Scientist: The target is a SARP-family DNA-binding transcriptional activator from Coprococcus.

Target sequence: MYSELTEMEGKRIVIRTFGYFDIFVDGETIPFSCKKAKELLALLVDRRGGFVTTGDAISYLWEDECTEKRIKDKFRKVVKELRRTLNAHGIERVLHRVNQESRIRTEHVECDLYDYLEDEEKHKKLFKGVYMTNYSWAENTLGTLLNQKE

Starting minibinder: MQFLVEELAKNPQLAESFAEYLEAWKEKNGIDEKAELSDEELRKVLKEYVVEVKETTLSDEMKKIVDYVEKQLN

Co-folded model of the target and the binder:
Amino acid sequence: MYSELTEMEGKRIVIRTFGYFDIFVDGETIPFSCKKAKELLALLVDRRGGFVTTGDAISYLWEDECTEKRIKDKFRKVVKELRRTLNAHGIERVLHRVNQESRIRTEHVECDLYDYLEDEEKHKKLFKGVYMTNYSWAENTLGTLLNQKE
Amino acid sequence: MQFLVEELAKNPQLAESFAEYLEAWKEKNGIDEKAELSDEELRKVLKEYVVEVKETTLSDEMKKIVDYVEKQLN
């Protein structure tokens, strides 16, 4: 299923969430010069295709600094860097950003989290108790996943 | 087509949203940020924008404006 859709649209996009968060295009990792842009992508993946408002995204990415006067400008720069990185690898379509809302278009990616959630029994070996280990805010989802595993 | 951009700008949130969308659209299409778009190019980006923005959270005011713009494009 995944490979047929991805091949019809060009490049194969694989996202790993169980462990260190990363994204692979045709089998190779994408380098991010802007670490916050990679973190924003991870947040959108965590929300499983739901729209995330600019305010919510800021709260997760900057916690204590989320009320800083120029924080919206910083966020717009992060979105621009994310878009630039995705464009450079020909996968800009995964990002849906309009009207101060952002989401990942999950129909364009293969993702271990999504596979696991769709059929936990079939994919039970994918989740070994770790999730997006490079981001502290992911502990909420990890907690939910651990409760469901029991 | 510029009159439709002015229509969107009657709502500040739509104005900001379209400006950001247009910047990204120009970058994707290799168009200089400061270049003025032809009516054909502007019609194309407005049609794409209307489809995309309707998937987001819109106030009643915003919906009326977006619906009006959409009707003028068809």

All structures and outcomes here are computed predictions, with no experimental confirmation.

True or false: Q13E+V53I would boost the binder's predicted affinity.

Colleague: False; predicted affinity drops. Binder Q13, in helix 2, hydrogen-bonds to target N99, which glutamate only grazes. In helix 3, I53 meets target V98 and N99 as valine does. The lost bond may matter, but neither substitution is tested alone.

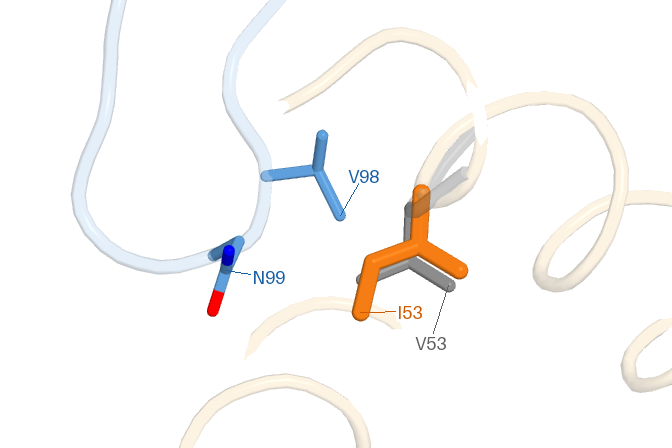
V53I beside target V98 and N99, with the old side chain gray, the new one orange and target residues blue. Throughout, dashed lines are the polar contacts of just the one model drawn; only those that persist from model to model count as bonds in the text.

Scientist: Does E20W+E52I enhance binding?

Colleague: No, predicted binding falls sharply, and the model cannot place the binder reliably. Binder E20 (helix 2) and E52 (helix 3) form salt bridges with target R97 and R105, respectively, which uncharged replacements cannot do.

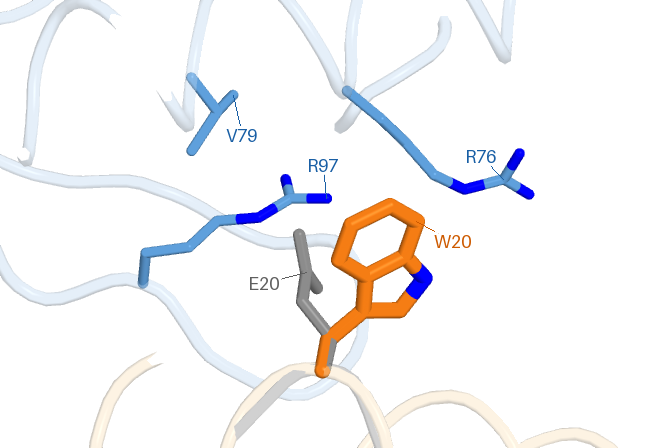
E20W overlaid on the baseline pose, near target R76, V79 and R97.

Scientist: How does A24Y bind compared with the baseline?

Colleague: More tightly in the model, so it becomes the baseline. Like alanine, this helix 2 tyrosine rests against target R83, and its ring probably covers more of the arginine. Binder E52 also gains contacts with target H96 and V98.

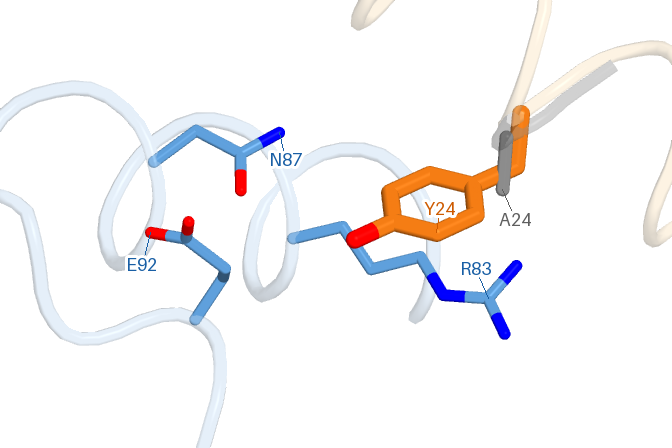
A24Y with target R83, N87 and E92.

Scientist: True or false: E52T would raise affinity.

Colleague: False; computed affinity plunges. Threonine keeps the contacts with target H96 and V98 but loses the salt bridge to R105. Binder E55 picks up that arginine, apparently without compensating, which suggests position 52 needs its own charge.

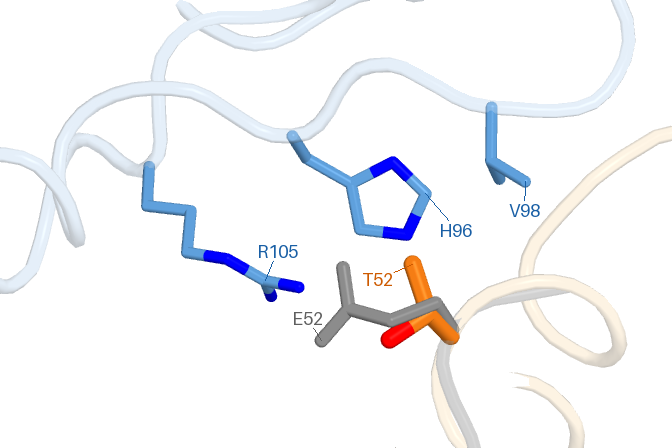
E52T with target H96, V98 and R105.

Scientist: Does V53L strengthen binding?

Colleague: Yes, predicted binding improves, and the substitution is kept. Valine lies against target V98 and N99, leucine here against N99 alone. Leucine generally suits helices better, but the contacts don't explain the gain.

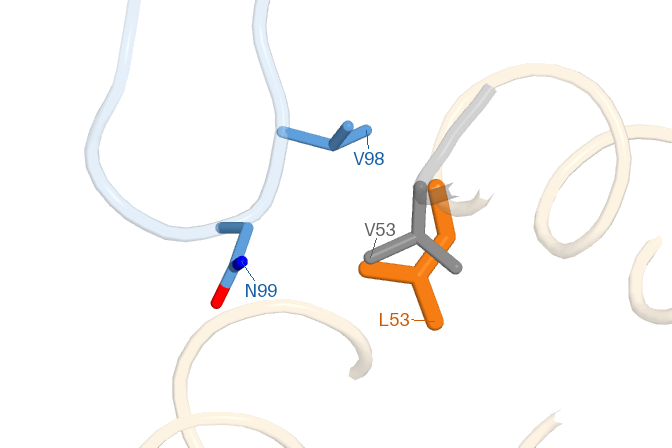
V53L with target V98 and N99.

Scientist: Describe how E27P+T56F compares with the baseline.

Colleague: It is predicted to bind far more weakly, in a different pose. Proline removes binder E27's salt bridge to target R84 and may distort helix 2. Binder T56, in the loop after helix 3, nestles against target F51, V98 and N99; the bulkier phenylalanine ends up against V14, R16 and F24 instead.

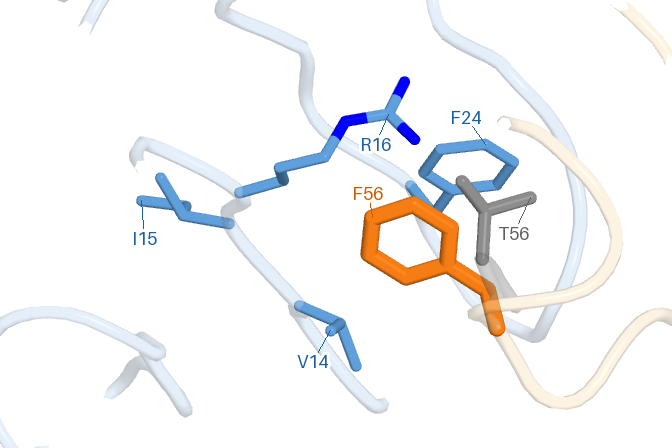
T56F near target V14, I15, R16 and F24, with the baseline binder overlaid on the candidate's pose.

Scientist: True or false: E27L+T57H would boost affinity.

Colleague: True, modelled affinity rises, and both are carried forward. Binder L27 trades the salt bridge with target R84 for packing against R83. Loop residue H57 keeps threonine's hydrogen bonds to target N99 and E101 while adding packing against F51 and E101. Binder E33 also gains a salt bridge to target K80. Either substitution could be responsible.

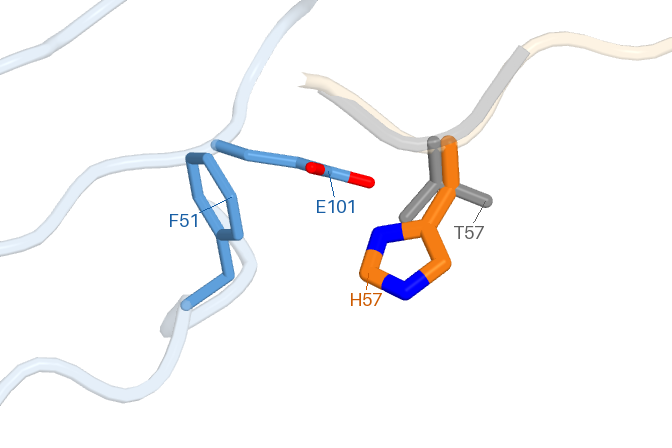
T57H with target F51 and E101.

Scientist: Does S17K+E52I enhance binding?

Colleague: No, predicted binding is much weaker, with no dependable pose. Binder S17, in helix 2, hydrogen-bonds to the backbone of target N99, where a long lysine may not fit. Isoleucine again removes the charge facing target R105.

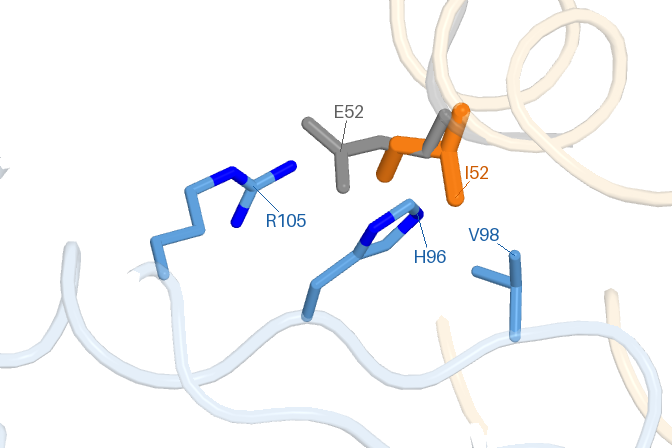
E52I overlaid on the baseline pose, near target H96, V98 and R105.

Scientist: How does M62Q compare?

Colleague: Predicted binding is about the same, so the baseline stays. In helix 4, methionine only brushes target N99, whereas glutamine hydrogen-bonds to it. Binder Q13 loses its own bond to N99, so the changes may cancel.

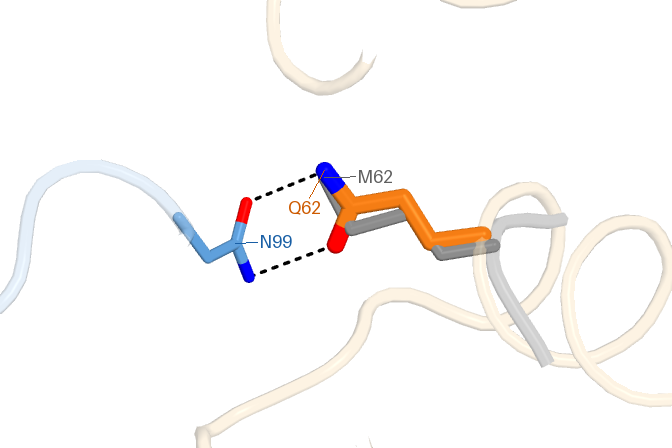
M62Q with target N99.

Scientist: True or false: L14V would increase affinity.

Colleague: False; predicted affinity declines. Both side chains make only glancing contact with target N99. Binder L27 loses its packing against target R83, and valine may suit helix 2 less well, but the cause is unclear.

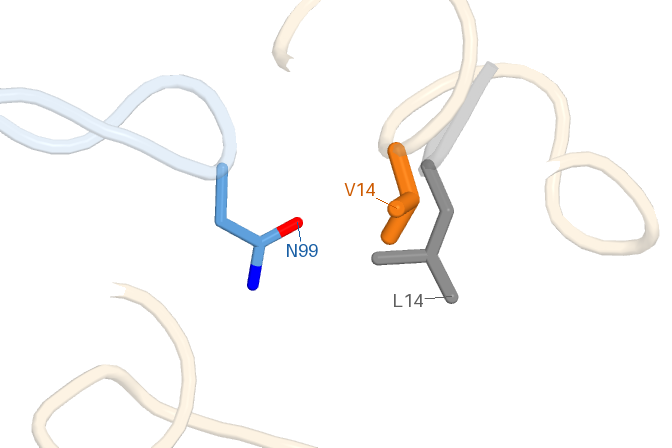
L14V with target N99.

Scientist: Does E52Y+E55Q improve binding?

Colleague: No, computed binding drops steeply, and the pose is uncertain. These helix 3 glutamates contact target H96 and pair with R105 and R103, respectively. Neutralizing both plausibly leaves that basic patch without partners.

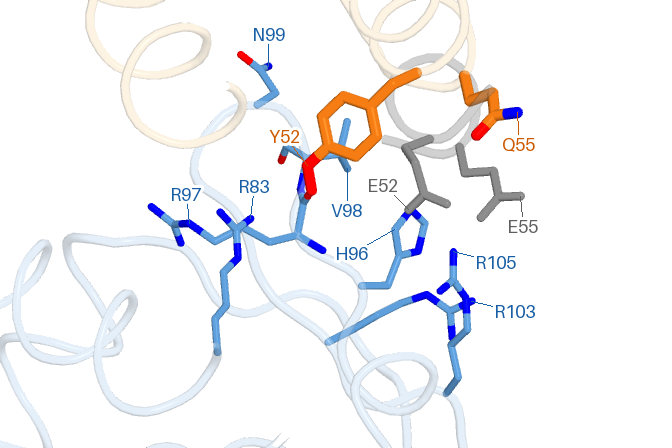
E52Y+E55Q with target R83, H96, R97, V98, N99, R103 and R105.

Scientist: Describe how T56G+M62Q binds relative to the baseline.

Colleague: More tightly, by prediction, and it becomes the baseline. Glycine gives up threonine's packing and its hydrogen bond to target N99, while binder Q62 bonds to N99. Binder Y24 gains packing against target E92, and binder L53 against target V98. Since M62Q alone makes little difference, glycine probably contributes, alone or in combination, perhaps by letting the loop relax.

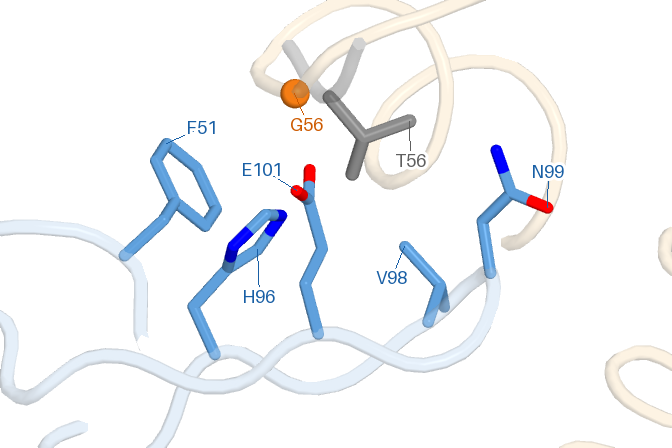
T56G with target F51, H96, V98, N99 and E101.

Scientist: True or false: Y24L+E55K would boost affinity.

Colleague: False; predicted affinity falls a long way. Binder L24 still meets target R83 but loses tyrosine's contact with E92. Binder E55 now pairs with target R105, so lysine puts like charges together. Both could hurt.

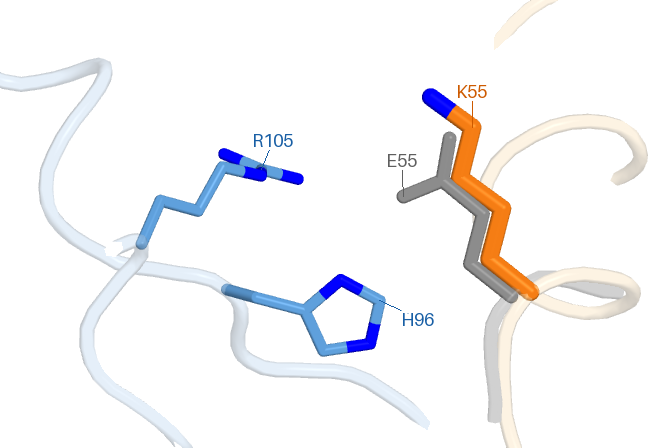
E55K with target H96 and R105.

Scientist: Does E33D+L53E enhance binding?

Colleague: No, it greatly reduces modelled binding. The shorter aspartate in the binder's loop loses the salt bridge to target K80. Binder E53 keeps leucine's contacts and adds a hydrogen bond to the backbone of target N99, but a charge beside nonpolar V98 may be costly.

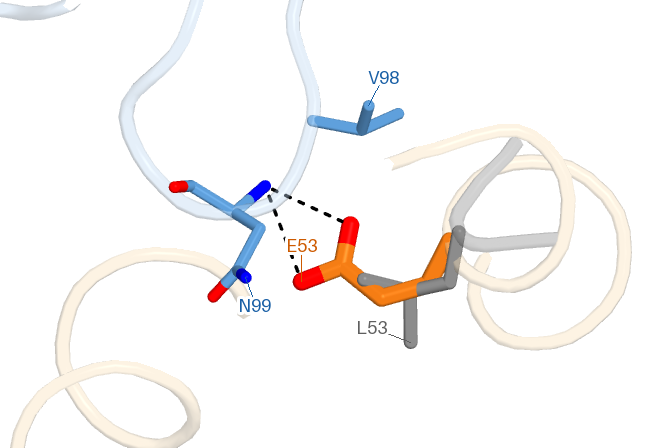
L53E with target V98 and N99.

Scientist: How does E33A+E52Y compare with the baseline?

Colleague: It is expected to bind far more weakly, and the pose changes. Alanine loses the salt bridge to target K80, and tyrosine leaves target H96, V98 and R105 for N99. That fits the other replacements of binder E52, though E33A may share the blame.

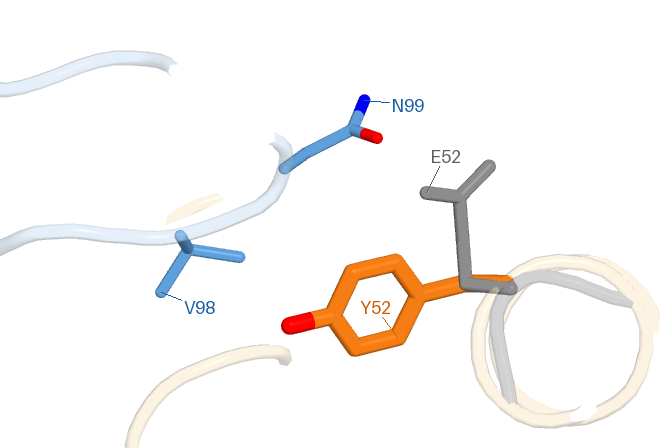
E52Y near target V98 and N99, with the baseline binder overlaid on the candidate's pose.

Scientist: True or false: L14M would raise affinity.

Colleague: False; predicted affinity stays roughly level, and the baseline stands. Methionine, like leucine, only skims target N99. It may preserve a bulk or helix preference that valine lacks.

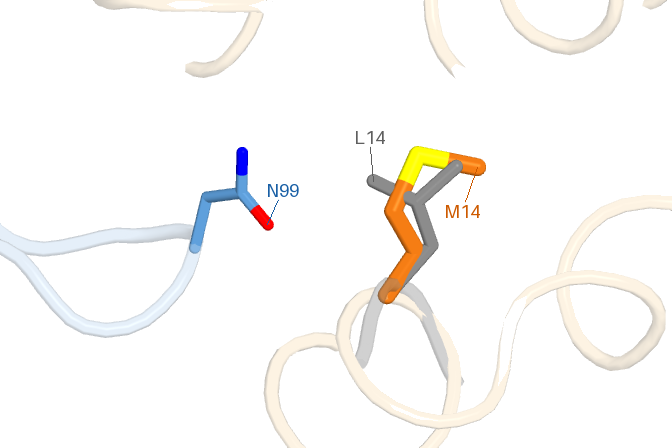
L14M with target N99.

Scientist: Does L27V+L53A strengthen binding?

Colleague: No, predicted binding weakens. Binder L27, now against target R84, gives way to a valine with no lasting contact. Alanine at 53 loses target N99 and scarcely reaches V98. Both side chains may be too short.

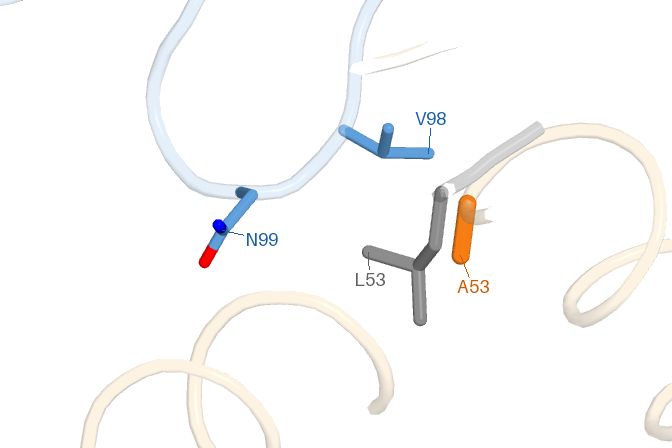
L53A with target V98 and N99.

Scientist: Which design is best overall?

Colleague: The one carrying A24Y+E27L+V53L+T56G+T57H+M62Q. It is predicted to bind far better than the start, with a confidently modelled interface.

Final sequence: MQFLVEELAKNPQLAESFAEYLEYWKLKNGIDEKAELSDEELRKVLKEYVVELKEGHLSDEQKKIVDYVEKQLN

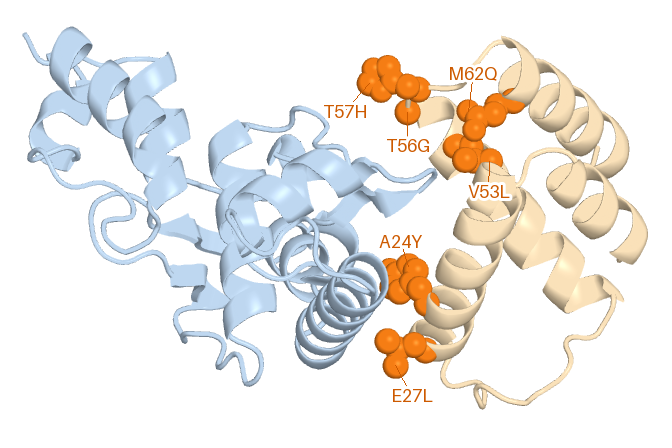
The final complex, with the target pale blue, the binder pale orange and side chains that differ from the start as orange spheres.

Scientist: What does this target want from a binder?

Colleague: The predictions favor acidic side chains facing its basic surface. The clearest case is binder E52 at target R105, since every candidate replacing it fares far worse. Binder E55 also meets R105, binder E20 meets target R83 and R97, and binder E23 and E33 meet target K80.

They also favor packing: binder Y24 against target R83 and E92, binder L27 against target R84, and binder Y21, Y49 and L53 around target V98. Target N99 draws hydrogen bonds from binder Q13, S17, H57 and Q62. In the binder's loop, the favored design has glycine at 56, then histidine against target F51 and E101.

They disfavor neutralizing or reversing the charges facing target R105, and valine at binder position 14. On the evidence of paired substitutions only, they also disfavor proline at 27, bulk at 56, shortening 33, and a tiny or charged side chain at 53.